Side chains at an antibody interface with an AIG2-like protein

An arginine on a helix of the target, facing acidic loops of the antibody, is the most distinctive residue of this site. The target is a gamma-glutamylcyclotransferase AIG2-like domain-containing protein from Cyanobacteriota, and the binder is an antibody Fv. All structures and binding outcomes here are computed predictions, with nothing measured experimentally.

Target sequence: MIRVFVYGTLQPGERFHRPYCGDRVQVQGPALAPGRLYHLPRLNYPAMTQEPGWVRGVILGFESPEAFVKLDQLEGCRRDRPSEENEYNRLEIEVFDSQSPARSLGRVWTYYMSRQRVHNYGGIWLPEGVWHEGQLPQF

Starting design: VH: EVQLVQSGAEVKKPGASVKVSCKASGYTFDDNYMHWVRQAPGQGLEWIGGIEPGYGNTIYRRKFQGRVTMTADTSTSTVYMELSSLRSEDTAVYYCAREDDAALDYWGQGTLVTVSS VL: DVQVTQSPSSLSASVGDRVTITCRSSQSIQESDGGNDLSWYLHKPGKAPQLLIYEASTRASGVPDRFSGSGSGTDFTLTISSLQPEDFATYYCMQLRLTTFTFGQGTKVEIK

Here is the predicted structure of the unmutated complex.
């Protein structure tokens, strides 16, 4: 079973969950991932960086690594080119229980964007670490 | 100008707790993580953890998990770090520092905490 | 856990000398876009640390041109092109990887 932490448009109920995860995905529940969350207003989707912080999201389970074909396509992540050409890059990380943050939920895959790319997109820091489409910070 | 002003030196016995404050001015307090870094005598700098002051979210180095608590009071623009179950190895100068661009750009003056019997 | 090792641990140099300090990480810190979140600090006894370099090679505001940083991945260098009397201090690198800051053990620069 392949596990992926999602925090944006791939979350259950969000725009790209069904098209890219299909009907056979297992929703395993909420989690905390290390990182810092931003909204990208011109693109209308979020990004997580490796900066200090916590991001709230969901763990999805998939039956095989073939799930990565569609997920990598959505995230602009190709393994046959330099990583700096990718929109996001996939990393394996440890995630934690959202209600018991000291409790590890094991290692899962997730998608990070570099700090520089977030900055170039005019990313807006979401200090609560939560993203849902249509919920924008007041500016 | 950005300023971080810390509370004064402390002397503690083993097993006690210490709480150090860091008052920020000269910028919007909620815009940046605040971190704590210490230096024991004859040793290098050691990152302890950090806090997002608006929501109170904290991240701690694993070594300190369970002994450190960081809090913030946005009405006074002040961050606190409490370290419990003190040991002689915790004798150090403790610094608060503001994060910007994945670096620590402004630092407090430091607070000496001495743990001795 | 990531190990960050500076070399040398200490050095003695004369005013005007070129000084080179290295920082090596046990794991690469290079981001997908080629960026490296490594910073350099100057620390004098009784004073707060001072940021010199961030993002491996960018000088912080007000830092003299004699300080420069370079490197990527696992190997980074701080260079002081012409050592001045006020440059005697201990120098630290700090890396960011997977939300964790880690300092090198420090390099003491003594001026003769």
């Amino acid at each position: 079973m392949i596990r992926v932490f999602v925090y944006g448009t791939l979350q259950p109920g969000e725009r790209f969950h069904r098209p890219y995860c299909g009907d056979r995905v297992q929703v395993q529940g909420p989690a905390l991932a290390p990182g810092r969350l931003y909204h990208l207003p011109r693109l209308n989707y979020p990004a997580m960086t490796q900066e200090p912080g916590w991001v709230r999201g969901v763990i999805l389970g998939f039956e095989s690594p073939e799930a990565f074909v569609k997920l990598d396509q959505l995230e602009g992540c190709r393994r046959d080119r330099p990583s700096e050409e990718n929109e996001y890059n996939r990393l394996e990380i440890e995630v934690f229980d959202s209600q018991s943050p000291a409790r590890s939920l094991g290692r899962v895959w997730t998608y990070y964007m570099s700090r520089q790319r977030v900055h170039n997109y005019g990313g807006i820091w979401l200090p609560e670490g939560v993203w849902h489409e249509g919920q924008l910070p007041q500016f | 100008e950005v300023q971080l002003v810390q509370s004064g030196a402390e002397v503690k016995k083993p097993g006690a707790s210490v709480k150090v404050s860091c008052k920020a001015s000269g910028y919007t307090f909620d815009d940046n993580y605040m971190h704590w870094v210490r230096q024991a005598p004859g040793q290098g700098l050691e990152w302890i953890g950090g806090i997002e002051p608006g929501y109170g979210n904290t991240i701690y180095r694993r070594k300190f998990q369970g002994r450190v608590t960081m809090t913030a009071d946005t009405s006074t623009s002040t961050v606190y770090m409490e370290l419990s179950s003190l040991r002689s190895e915790d004798t150090a100068v403790y610094y608060c520092a503001r994060e910007d661009d994945a670096a620590l750009d402004y630092w407090g003056q430091g607070t000496l905490v001495t743990v001795s019997s | 856990d990531v190990q960050v090792t500076q070399s040398p641990s200490s050095l003695s140099a004369s005013v005007g000398d070129r000084v080179t300090i290295t920082c090596r990480s046990s794991q690469s810190i290079q981001e997908s876009d080629g960026g490296n979140d490594l910073s350099w600090y100057l620390h004098k006894p009784g004073k707060a640390p001072q940021l010199l370099i961030y993002e491996a090679s960018t000088r912080a505001s007000g830092v003299p041109d004699r300080f420069s940083g370079s490197g990527s991945g696992t190997d980074f260098t701080l260079t002081i092109s012409s050592l001045q009397p006020e440059d005697f201090a201990t120098y630290y690198c700090m890396q960011l990887r997977l939300t964790t800051f880690t300092f090198g053990q420090g390099t003491k620069v003594e001026i003769k």

Binder residues are marked heavy or light and numbered sequentially along each chain. Each design is built on and compared with the reference, the best design so far.

Design 1. Once heavy p.Glu99Thr is introduced, the antibody is predicted to bind far more weakly. In the reference, this CDR-H3 glutamate forms a salt bridge with target Arg36 and rests against target Pro52, despite lying near the like charge of target Glu51. The variant cannot be placed reliably, but a short, neutral threonine presumably cannot replace the bridge.

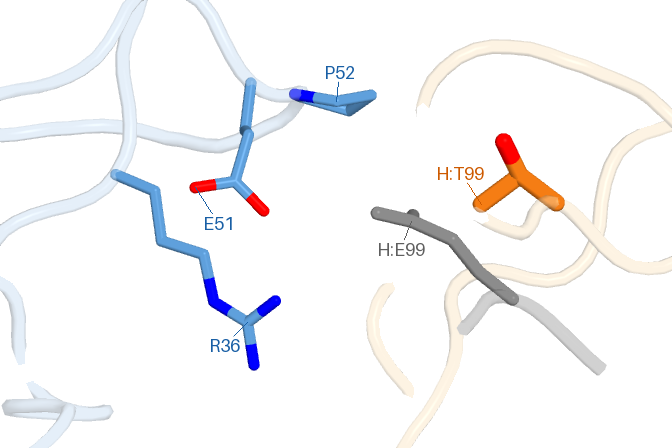
Heavy p.Glu99Thr, with the old side chain in gray, the new one in orange, and target Arg36, Glu51 and Pro52 in blue. Throughout, dashed lines are the polar contacts of just the one model drawn; the text goes by what most predictions agree on, which may be fewer bonds.

Design 2. The effect of heavy p.Asp101Tyr/p.Ala102Tyr on predicted binding is strongly detrimental. Both original CDR-H3 residues meet target Arg115, the aspartate by a salt bridge and the alanine by packing. No dependable complex emerges for the variant. The aromatic rings may crowd this space, though neither mutation can be blamed alone.

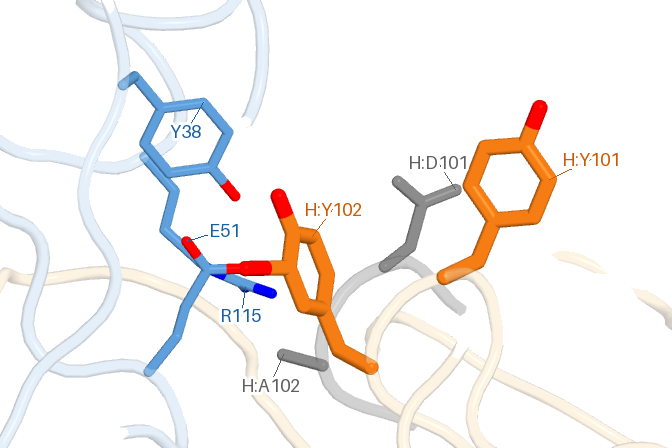
Heavy p.Asp101Tyr/p.Ala102Tyr beside target Tyr38, Glu51 and Arg115.

Design 3. Light p.Glu31Tyr: a far worse binder, as modelled. This CDR-L1 glutamate lies against target Ser114 in the reference, and the tyrosine's contacts are uncertain. The loop may accommodate a ring poorly, but the modest original contact does not explain so large a loss.

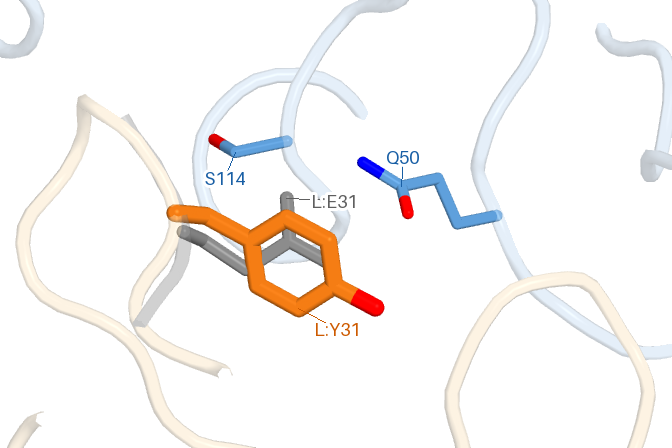
Light p.Glu31Tyr, laid onto the reference pose, near target Gln50 and Ser114.

Design 4. Next is heavy p.Glu99Ile. Predicted affinity for the target: greatly worsened. Isoleucine offers hydrophobic surface that might suit target Pro52, but no charge for target Arg36, and the binding geometry is again unresolved. Taken with the threonine result, this suggests that the position needs its carboxylate.

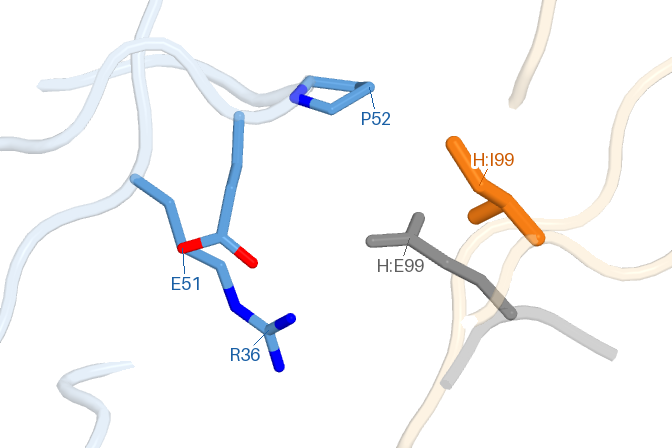
Heavy p.Glu99Ile with target Arg36, Glu51 and Pro52.

Design 5. Once heavy p.Asp101Leu / light p.Gly35Asp is introduced, the antibody is predicted to bind more tightly. Heavy Leu101 gives up the salt bridge to target Arg115 and only grazes it. In CDR-L1, where the glycine had no steady contact, light Asp35 lies against target Ser114 and Arg115 and hydrogen-bonds to the arginine's backbone. Heavy Tyr33 gains contact with target Pro52, and heavy Ile59 with target Gly53 and Trp54, while light Ser32 stops packing against target Ser83. The lost bridge appears dispensable, although the credit cannot be divided between the mutations. Both pass into the new reference.

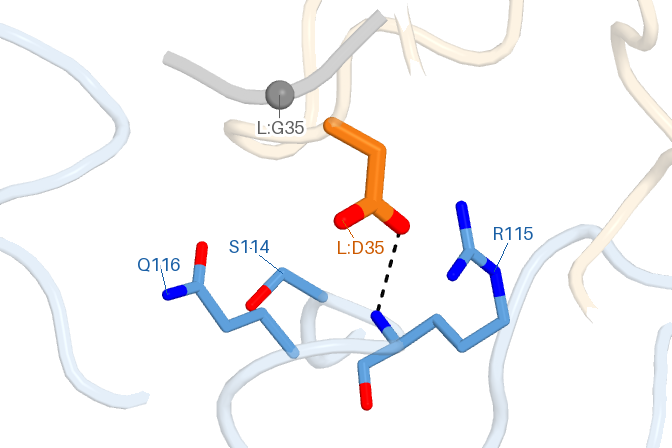
Light p.Gly35Asp beside target Ser114, Arg115 and Gln116.

Design 6. The effect of light p.Phe101Ile on computed binding is severely detrimental. This CDR-L3 phenylalanine is among the side chains gathered around target Pro52, and the variant has no trustworthy placement. Aromatic faces stack well on proline rings, and a branched isoleucine probably cannot reproduce that fit.

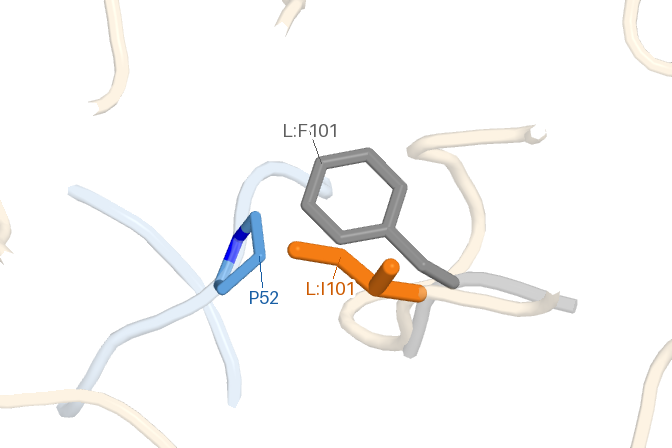
Light p.Phe101Ile next to target Pro52.

Design 7. Light p.Glu55Arg/p.Phe101Ile: a much worse binder by prediction. In the reference, light Glu55 of CDR-L2 touches target Arg115 and forms a salt bridge with it, so an arginine here might be repelled. The new contacts are uncertain, however, and removing the ring from target Pro52 is already very costly alone. The charge reversal cannot be judged separately.

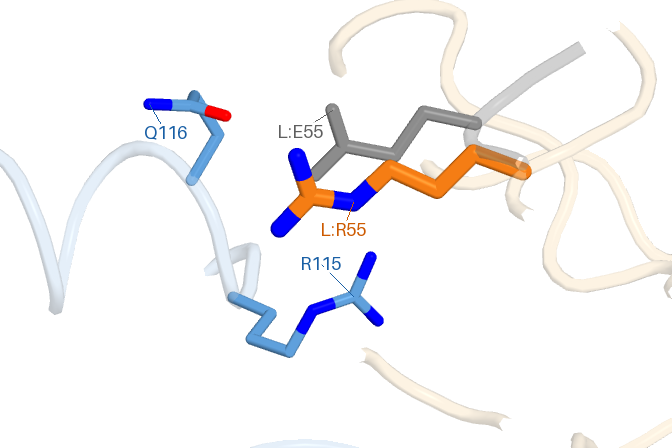
Light p.Glu55Arg with target Arg115 and Gln116.

Design 8. Next is light p.Thr99Ala. Predicted affinity for the target: improved. This CDR-L3 position keeps its packing with target Pro34 and Pro52 and its main-chain hydrogen bond to target Gln50, but no longer touches target Glu51. Elsewhere, heavy Arg62 in the framework gains a salt bridge with target Glu94, and heavy Ile59 loses contact with target Gly53. A backbone bond does not require the threonine side chain, and a smaller one may let the partners settle more comfortably. This design becomes the reference.

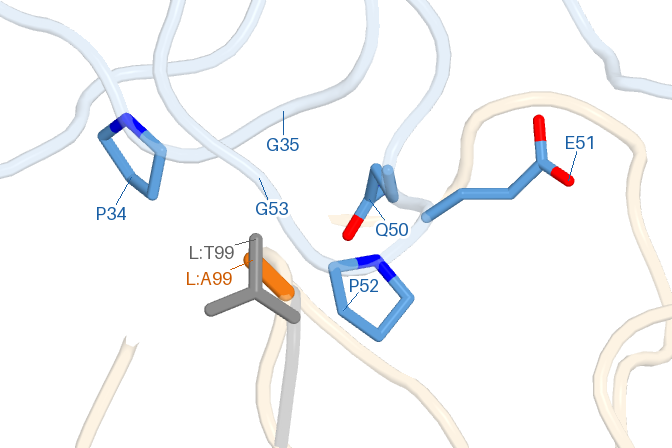
Light p.Thr99Ala among target Pro34, Gln50, Glu51 and Pro52.

Design 9. Once heavy p.Tyr55Arg / light p.Asp37Glu is introduced, predicted binding is neither tighter nor weaker. Heavy Arg55 in CDR-H2 preserves the tyrosine's contacts with target Pro127 and Glu128 and adds a salt bridge to the latter. Light Glu37 keeps the bridge to target Arg115 and now packs against it, as does heavy Leu101. Losses may offset these gains: heavy Tyr33 leaves target Trp125, and heavy Asn57 loses its hydrogen bond to the target Pro127 backbone. The reference stands.

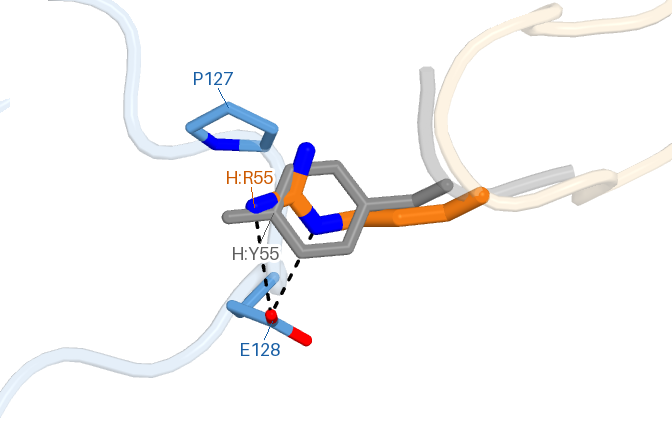
Heavy p.Tyr55Arg beside target Pro127 and Glu128.

Design 10. The effect of heavy p.Thr58Ala / light p.Ser32Val on modelled binding is favorable. Heavy position 58 hydrogen-bonds to target Trp54 through its backbone with either side chain. Light position 32 trades a hydrogen bond to target Ser83 for packing against target Gln50 and Leu91. Heavy Ile59 regains target Gly53, light Asp33 meets target Ser114, and light Leu98 meets target Leu91, while heavy Asn57 loses its bond to target Pro127. Valine plausibly suits the nonpolar surface of the target leucine, but neither mutation is tested alone. Both are carried forward.

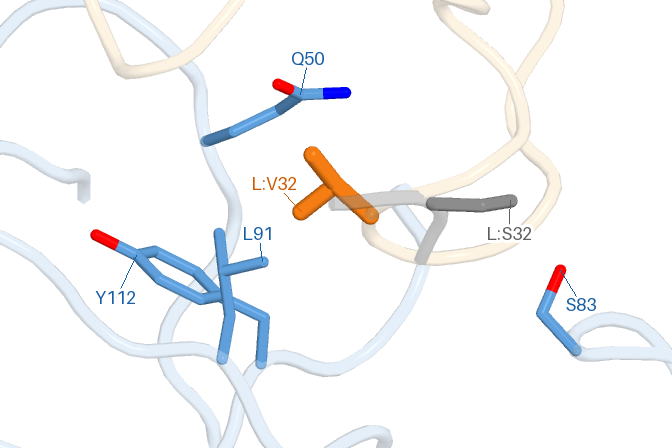
Light p.Ser32Val with target Gln50, Ser83, Leu91 and Tyr112.

Design 11. Light p.Leu98Ile/p.Ala99Phe: a worse binder, as computed. Light Leu98 covers target Leu91, Ile93 and Tyr112 and bonds through its backbone to target Gln50, whereas isoleucine merely brushes that glutamine. Light Phe99 keeps its own backbone bond and reaches target Gly35 and Tyr112, but leaves target Pro52. The bridge from heavy Arg62 to target Glu94 is among the other losses. The ring may displace its neighbor, although the altered branching of isoleucine could also matter.

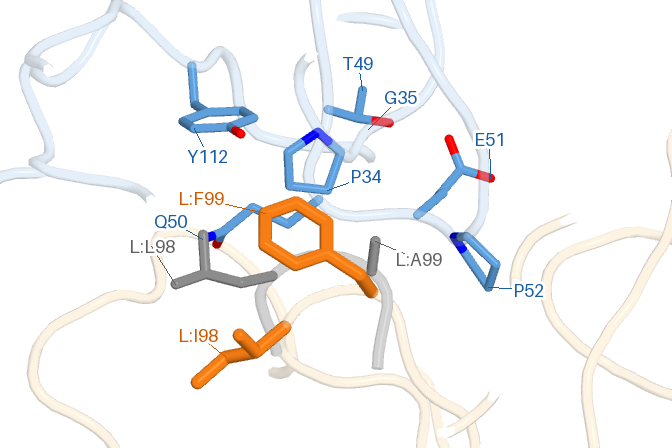
Light p.Leu98Ile/p.Ala99Phe among target Pro34, Gly35, Gln50, Pro52 and Tyr112.

Design 12. Next is heavy p.Ala102Trp / light p.Glu31His. Predicted affinity for the target: sharply worsened. Where the alanine only skims target Arg115, tryptophan presses against it and hydrogen-bonds to target Glu51. Light position 31 makes marginal contact before and after. Meanwhile, light Glu55 loses its bridge to target Arg115, and light Leu98 leaves target Ile93 and Tyr112. The large ring may disrupt more than it adds, but a cost from the histidine cannot be excluded.

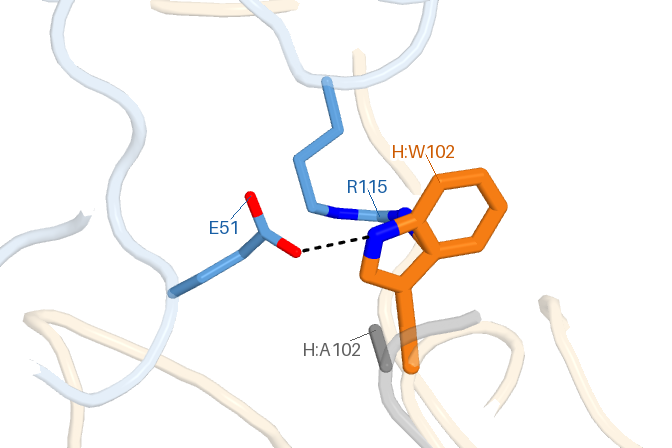
Heavy p.Ala102Trp beside target Glu51 and Arg115.

Design 13. Once light p.Val32Gln/p.Gly34Lys is introduced, expected binding stays about the same. The valine's packing dwindles to a faint touch on target Leu91. The glycine's backbone bond to target Ser83 gives way to glancing lysine contacts with target Ser83, Glu84 and Gln116, and light Asp33 and Leu98 also lose some packing. The contacts do not explain why this costs so little, and the reference is unchanged.

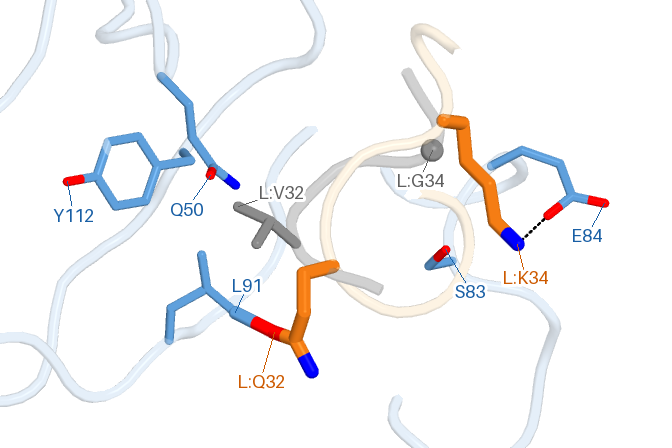
Light p.Val32Gln/p.Gly34Lys with target Gln50, Ser83, Glu84, Leu91 and Tyr112.

Design 14. The effect of heavy p.Asp30Ser / light p.Asp35Leu on predicted binding is roughly neutral. Heavy position 30, in CDR-H1, hardly reaches target Trp125 with either residue. Light Leu35 loses the aspartate's contacts with target Ser114 and Arg115, which suggests that they are not essential and cautions against crediting them with the gain in design 5. Neither mutation is kept.

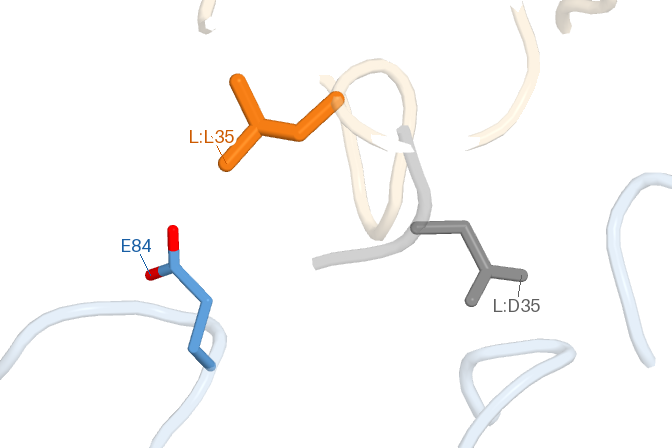
Light p.Asp35Leu near target Glu84, with the reference binder laid onto the new pose.

The best of the series is design 10, predicted to bind far better than the start, with a confidently modelled interface. It carries heavy p.Thr58Ala/p.Asp101Leu and light p.Ser32Val/p.Gly35Asp/p.Thr99Ala.

Final design: VH: EVQLVQSGAEVKKPGASVKVSCKASGYTFDDNYMHWVRQAPGQGLEWIGGIEPGYGNAIYRRKFQGRVTMTADTSTSTVYMELSSLRSEDTAVYYCAREDLAALDYWGQGTLVTVSS VL: DVQVTQSPSSLSASVGDRVTITCRSSQSIQEVDGDNDLSWYLHKPGKAPQLLIYEASTRASGVPDRFSGSGSGTDFTLTISSLQPEDFATYYCMQLRLATFTFGQGTKVEIK

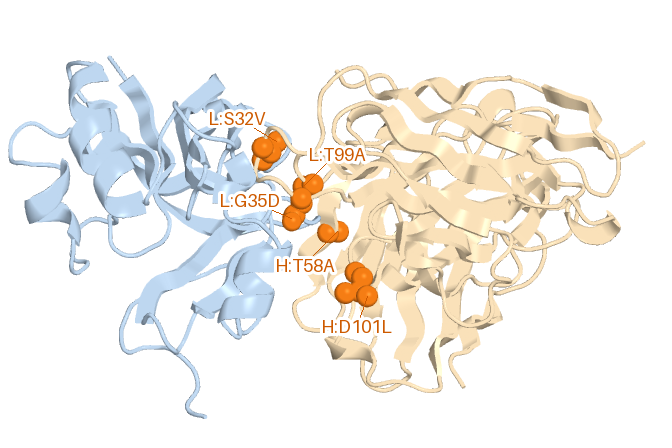
The final complex, with the target in pale blue, the binder in pale orange and side chains that differ from the start as orange spheres.

The predictions favor a binder that meets the target's arginines with acids and surrounds target Pro52 with rings and nonpolar surface. The clearest preferences are heavy Glu99 facing target Arg36, light Phe101 against target Pro52 and, for less evident reasons, glutamate over tyrosine at light 31. The favored design also pairs light Asp37 and Glu55 with target Arg115, and lays light Leu98 over target Leu91, Ile93 and Tyr112. Alanine suffices at light 99 and heavy 58, where the backbone makes the hydrogen bond, and heavy 102 seems best kept small. Heavy 30 and 55 and light 32, 34 and 35 appear more tolerant. The predictions disfavor removing the charge at heavy 99 or the ring at light 101, and they argue against adding bulky aromatics to either CDR3, even where these make new contacts.